Minibinder design against a Sphingomonas koreensis copper chaperone

The target is a copper chaperone from Sphingomonas koreensis, or possibly one domain of it.

Target sequence: MVHFHIPDMTCGSCARAVIKAVQSVDPEACIETDPPARTVRVESVADVSALLAVLGEAGYPAERRPEATAG

Starting binder sequence: SRREELRFYRNGLRNIVDVAYDDGKSADEIVRMVNRAVARIARRMRPSNEFLDEIKELLREVASPEVYERVKAFIERLQ

Predicted structure:
């Protein structure tokens, strides 16, 4: 399970484009989007670097969600 | 939880079906894609017959009758 922050995913049509981009590298990926939070959860056999690349190419640059750290 | 897991995979399968129809995939292609996705979900978790029944209900709602019947037949071989 990988979590992404996608600042440009602001609505449902944006979320569908994100889903299509992920599925272009893994047609069987399971994806849950939260456009208000601009986050996506992905379960896939594809490498994280491949997912980041295809999302960026689709116009939705993504950042892997970092773990919170105490100061 | 089991409910969160079912919801996540149910949404994932729905997205696969919706995108496949949107792209104009043939019934044969959609059946292959869905069967592969179901098989992969089954390997990640040990599906109960209740989970598999939930997946069949979803597919009846979102897929054409032809695709539904063919994917149902595949799922029933897992049961």

All structures described here, and all gains, losses and ties, are computed estimates rather than measurements.

The first mutant is G12A/M33I. In the starting design, which serves as the baseline, G12 on binder helix 1 grazes target C30 and I31, and M33 on helix 2 grazes target P27. Against the baseline, G12A/M33I likely ties on predicted binding, so neither edit is kept. A12 rests on target C30, while I33 has no lasting contact. Binder N11 and D23 gain packing on target E32 and K20, but target E28 loses its packing with binder I16 and its salt bridge to binder R40. These shifts may simply cancel.

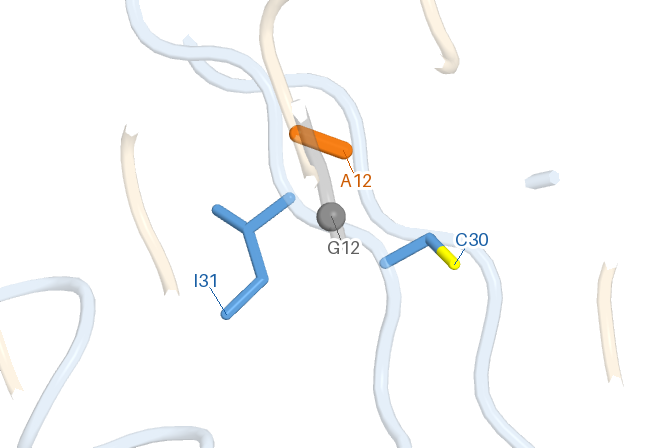
G12A beside target C30 and I31, with the old side chain in gray, the new one in orange and target residues in blue. Throughout, dashed lines are the polar contacts of just the one model drawn; the discussion ignores those that don't recur across predictions.

Next is N11H/I16S/R40Y. On helix 1, N11 brushes target E32 and I16 lies against target E28. On helix 2, R40 forms salt bridges with target D26 and E28, and also packs against E28 and hydrogen bonds to its backbone. The predicted binding call is a large loss. The model cannot place this mutant reliably. Tyrosine cannot replace arginine's charge and serine offers less packing than isoleucine, so either edit could contribute.

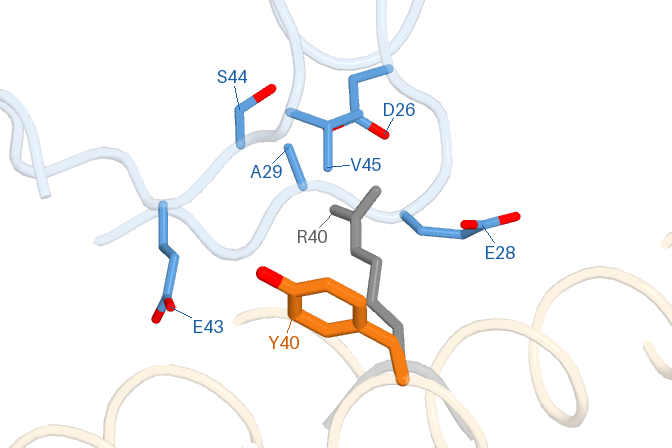
R40Y overlaid on the baseline pose, near target D26, E28 and V45.

Y9F/R40N removes the hydroxyl from Y9 on helix 1, which packs against target C30 and E43 and hydrogen bonds to E43. It also puts a short amide where R40 reaches target D26 and E28. If tested, it is expected to come out behind the baseline. No dependable bound arrangement emerges, plausibly because both edits take polar partners away from the target's acidic residues.

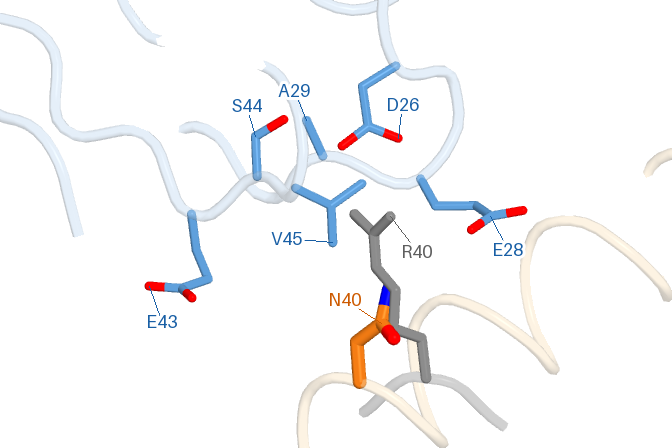
R40N with target D26, E28 and their neighbours.

In N15Y/R44Y, tyrosines replace N15 on helix 1, which touches target I19 and hydrogen bonds to the backbone of target I31, and R44 on helix 2, which packs and forms a salt bridge with target E43. Engagement of the target is predicted to wane. The docking is uncertain, but a bulky ring probably cannot copy asparagine's backbone hydrogen bond, and Y44 has no charge to offer.

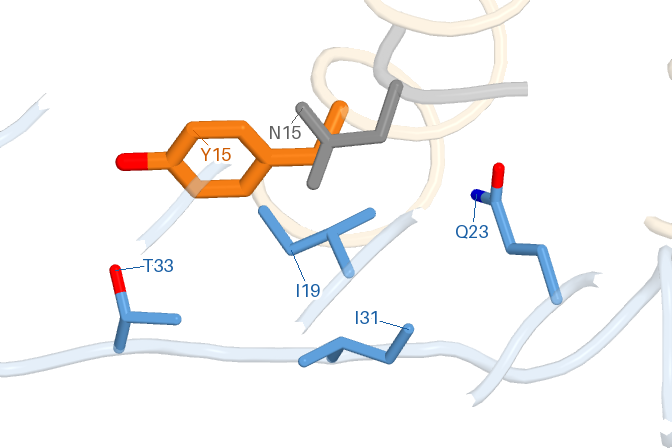
N15Y among target I19, Q23, I31 and T33.

D23Y/R40N changes D23 on helix 1, which only skims target K20, along with R40, the partner of target D26 and E28. This mutant loses predicted affinity, and its contacts cannot be read with confidence. It shares R40N and a similar decline with Y9F/R40N, which casts suspicion on the missing arginine without isolating it.

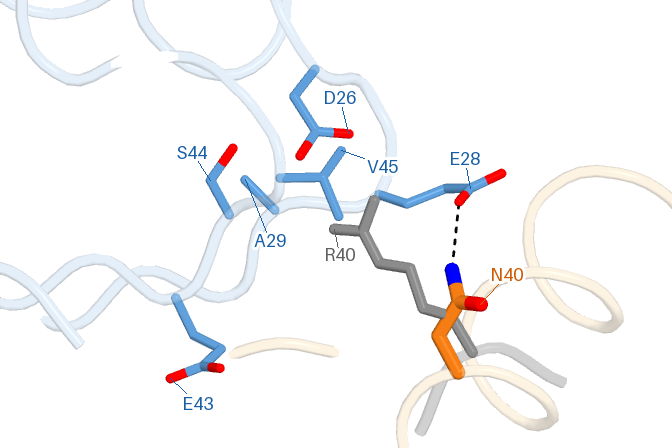
R40N facing target D26, E28, A29 and V45.

F8G/N11H/R36A alters F8 on helix 1, whose ring lies across target M1, C30, E32 and E43, and N11, at the edge of target E32. It also shortens R36 on helix 2, which packs and pairs its charge with target E28. Given these edits, the binder is expected to bind much worse. The model finds no convincing complex. Glycine probably leaves a gap where the ring sat and loosens the helix, while alanine gives up a salt bridge.

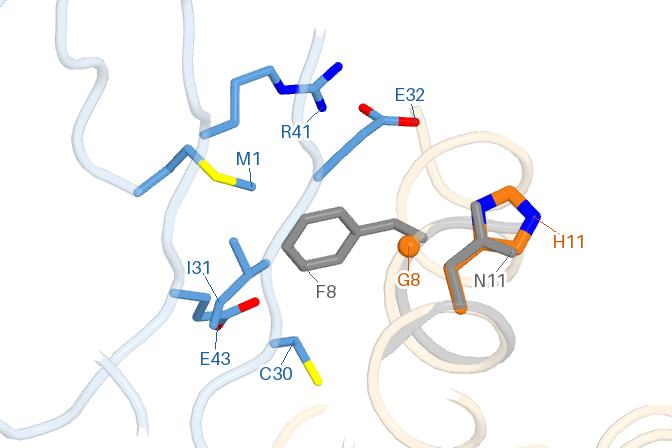
F8G and N11H overlaid on the baseline pose, with target M1, C30, E32 and E43.

N11R/D22E/E61R changes N11, in slight contact with target E32, and D22 on helix 1, which forms a salt bridge with target K20. E61 on helix 3 has no regular target contact. Against the baseline, this mutant is predicted to win on binding by a wide margin, and it becomes the new baseline. R11 packs against target E32 and forms a salt bridge with it, E22 keeps the bridge to target K20, and binder V19 picks up target R16. R61 stays out of contact. The new charge pair at R11 is the most visible explanation, although the edits cannot be credited separately.

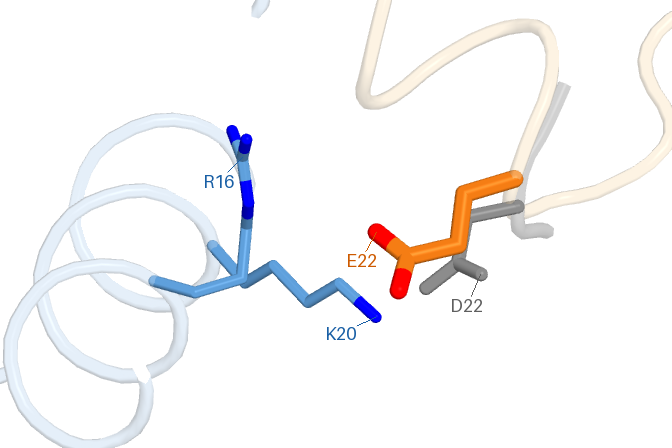
D22E alongside target R16 and K20.

On that baseline, G12A/I16K/A37S changes G12, which grazes target C30 and I31, and both I16 and helix 2 residue A37, which rest on target E28. The computed binding call is a loss. A12 settles on target C30, but K16 only skims the surface around target E28, and S37 loses steady contact. Binder E22 and R40 lose their salt bridges to target K20 and D26, and binder F8 leaves target I31. These losses seem to outweigh gains such as a hydrogen bond from binder Y9 to target E43.

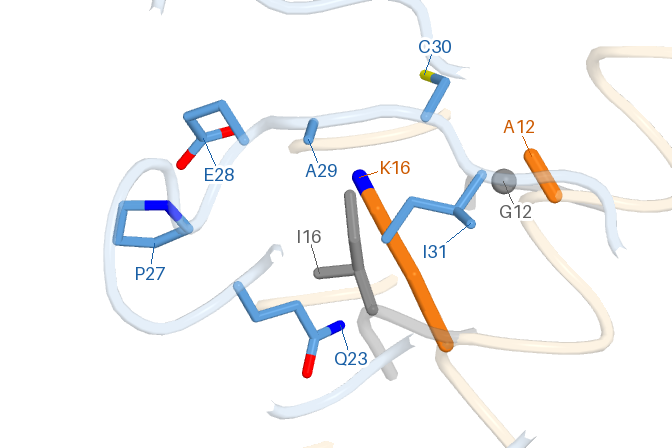
I16K and G12A near target Q23, E28, C30 and I31.

F8V/Y9H/G12A concentrates on helix 1. In the baseline, F8 covers target M1, C30, I31, E32, R41 and E43, Y9 lies against target C30 and E43, and G12 sits lightly by target C30 and I31. If tested, the mutant is expected to finish far behind the baseline. No reliable pose is found. Since G12A also appears in a tied mutant, shrinking the neighbouring aromatic side chains is the likelier cause.

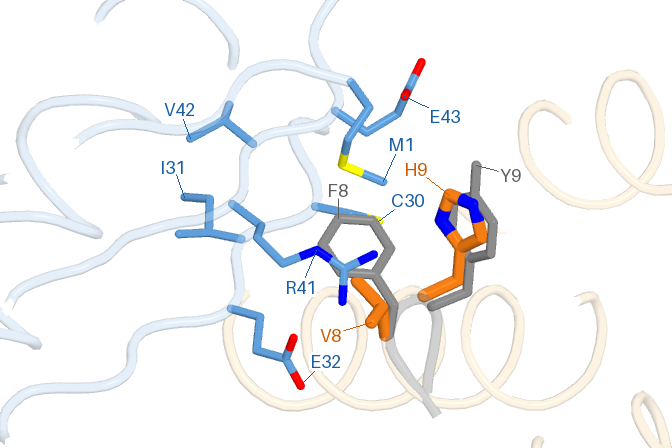
F8V and Y9H overlaid on the baseline pose, with target M1, C30, E32, R41 and E43.

G12P/E22Q/R40H replaces G12 beside target C30 and I31, E22 in its salt bridge with target K20, and R40, which engages target D26, E28 and V45. Modelled engagement of the target falls sharply, and the binder has no well-defined position. Proline probably distorts helix 1, while glutamine and a mostly neutral histidine would give up salt bridges on both helices.

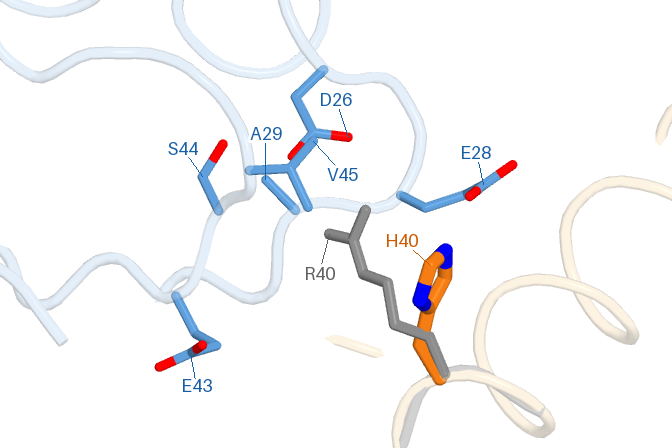
R40H overlaid on the baseline pose, beside target D26, E28 and V45.

R36Y/R40K changes two helix 2 arginines: R36 leans on target E28, and R40 bridges target D26 and E28 and hydrogen bonds to the E28 backbone. The mutant is predicted to lose a great deal of affinity. Its placement is unresolved. Lysine keeps the charge at position 40, so arginine's broad, flat hydrogen-bonding group may matter, though the tyrosine could also be responsible.

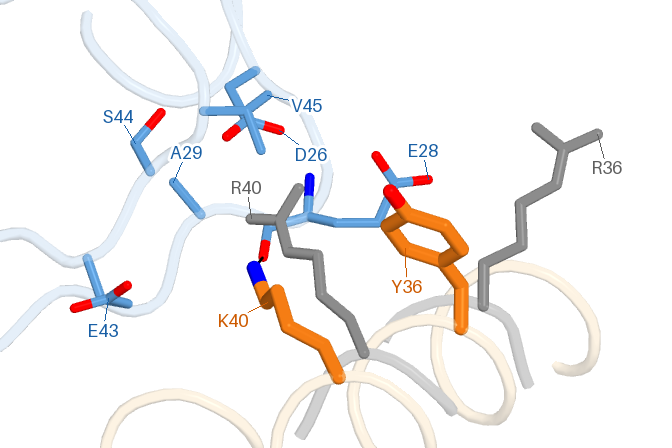
R40K and R36Y around target D26, E28 and A29.

E22P/I41N edits E22, the partner of target K20, and I41 on helix 2, which packs against target C30. With these edits, the binder is expected to bind the target far worse. There is no trustworthy pose to inspect. Proline removes both a charge and a helical backbone hydrogen bond, and asparagine puts a polar group at a hydrophobic contact, so the fold may suffer along with the interface.

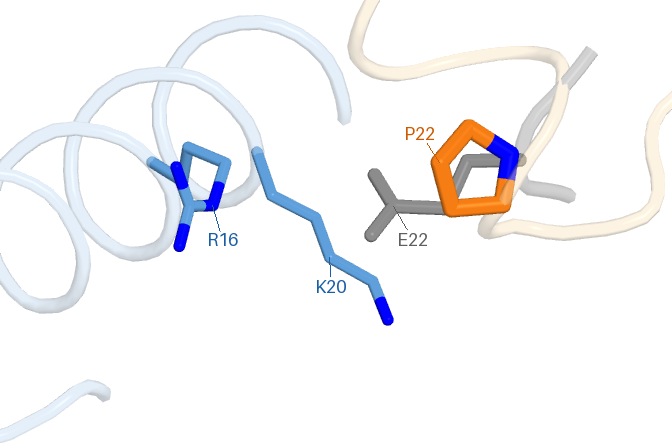
E22P next to target R16 and K20.

I16L/V19D stays on helix 1, where I16 touches target E28 and V19 nestles against target R16, K20 and Q23. Against the baseline, it likely loses heavily on computed binding, and the model settles on no clear complex. Although aspartate might seem suited to basic neighbours, valine probably packs against their nonpolar stems, where burying a charge is costly. The leucine's share is unknown.

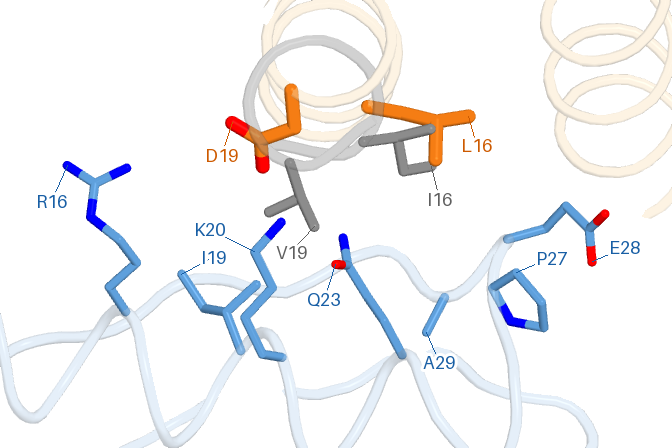
V19D and I16L with target R16, K20, Q23 and E28.

M33R/D53N changes M33 on helix 2 and D53 on helix 3, neither of which holds a target contact in the baseline. The predicted binding call is a gain, and both edits join the baseline. R33 now packs against target P27. Binder R7 forms a salt bridge with target E32, though it also approaches the like-charged target R41. Binder Y9 regains its hydrogen bond to target E43, while binder I41 eases off target C30. The added contacts may explain the gain, as may a more positive binder facing an acidic patch, but neither edit is tried alone.

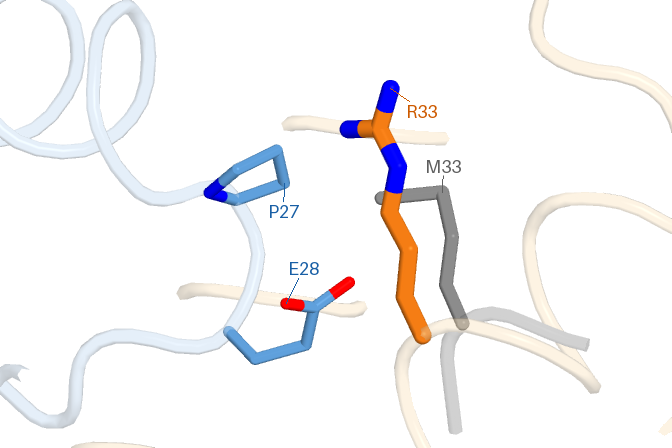
M33R beside target P27 and E28.

R7Q/E22F/I41L replaces R7 on helix 1, paired with target E32 and close to target R41, and E22, which now bridges target R16 and K20. I41 only brushes target C30. If tested, this mutant should land far behind the baseline in predicted binding. Its bound geometry is uncertain. Losing the salt bridges at both positions probably costs more than is saved by relieving the repulsion with target R41.

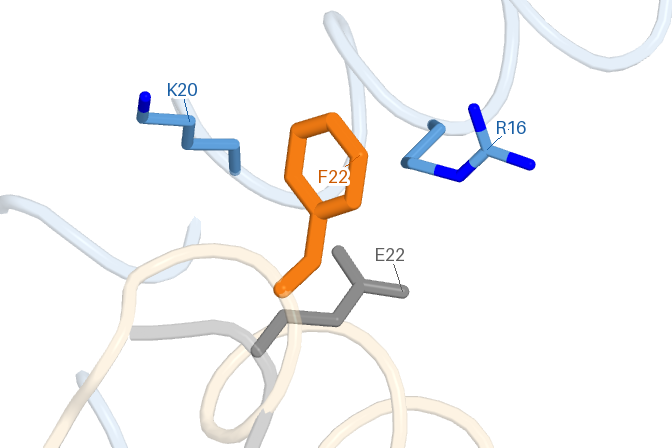
E22F opposite target R16 and K20.

N15P/R40Q/I41M alters N15, which contacts target I19 and the I31 backbone, R40, which engages target D26, E28 and V45, and I41, on the fringe of target C30. The computed binding call is a large loss, with no dependable docking. Proline likely disrupts helix 1 as well as removing the side-chain hydrogen bond, and neutral glutamine cannot maintain the salt bridges.

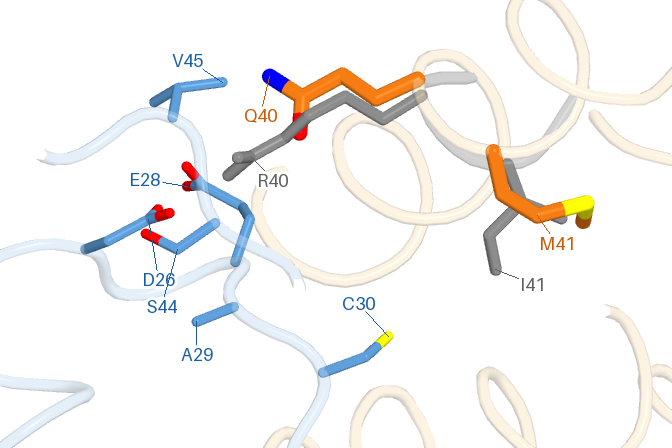
R40Q and I41M overlaid on the baseline pose, near target D26, E28, C30 and V45.

R36Q/R40K returns to R36, resting on target E28, and R40, paired with target D26 and E28 and packed against target E28 and V45. Engagement of the target is predicted to drop steeply. Q36 still touches target E28, but K40 makes only a hydrogen bond to that residue's backbone, without arginine's salt bridges or packing. This suggests that positive charge alone is insufficient at position 40, although removing the charge at 36 may contribute.

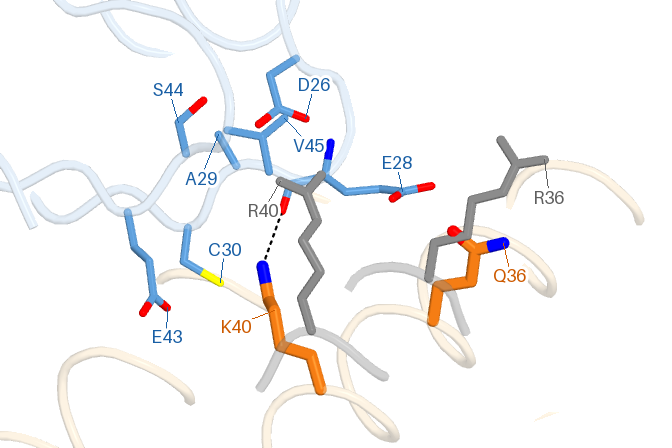
R40K and R36Q with target D26, E28 and V45.

R36L/R40Y puts a leucine where R36 meets target E28 and a tyrosine where R40 meets target D26, E28 and V45. The mutant loses much of its modelled affinity and cannot be positioned with confidence. Hydrophobic bulk appears to be a poor substitute for arginines beside these carboxylates.

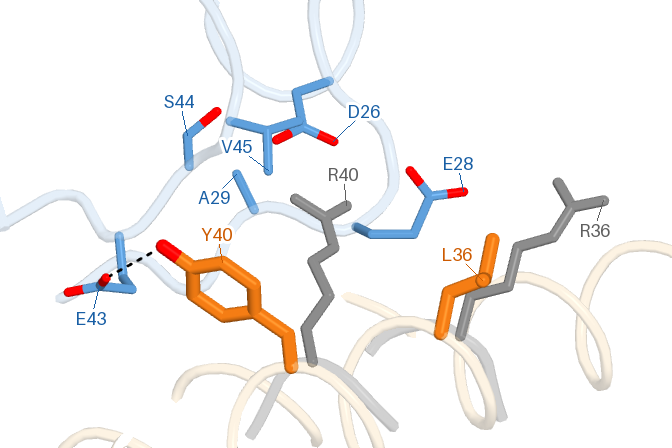
R40Y and R36L facing target D26, E28 and V45.

F8I/R36E changes F8, spread across target M1, C30, I31, E32, R41 and E43, and reverses the charge of R36 next to target E28. Given these edits, the binder is predicted to bind worse. I8 keeps target M1, E32 and R41 but loses the rest, and E36 still lies against target E28. Binder E4 gains a salt bridge to target R41, while binder Y9 loses its hydrogen bond to target E43. The smaller footprint at position 8 and the adjacent negative charges are both plausible causes.

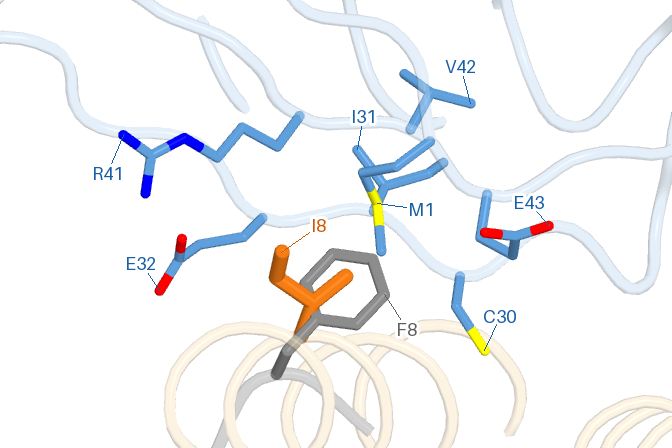
F8I among target M1, C30, I31, E32, R41 and E43.

The best design overall is N11R/D22E/M33R/D53N/E61R. It is predicted to bind far better than the starting design, and its interface is modelled with confidence.

Final binder sequence: SRREELRFYRRGLRNIVDVAYEDGKSADEIVRRVNRAVARIARRMRPSNEFLNEIKELLRRVASPEVYERVKAFIERLQ

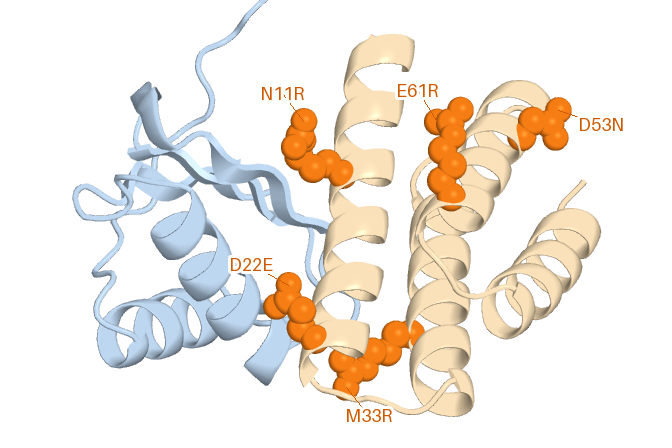
The whole final complex, with the target in pale blue, the binder in pale orange and side chains that differ from the start as orange spheres.

The predictions favor a binder whose first helix combines close packing with matched charges. That means aromatic F8 and Y9 over the target strands around C30 and E43, N15 hydrogen bonding to the backbone of target I31, and nonpolar I16 and V19 against target E28 and the target helix, respectively. Binder arginines at 7 and 11 pair with target E32, while an acid at 22 meets target R16 and K20.

On helix 2, the predictions favor arginines: R33 on target P27, R36 on target E28, R44 on target E43, and especially R40 at target D26 and E28. Every mutant that replaces R40 fares worse in the models, even with lysine. They disfavor prolines in helix 1, smaller side chains at 8, an acid at 19 and uncharged residues at 22. Because every mutant combines edits, these preferences for single positions remain inferences, with the most consistent support for keeping F8 and R40.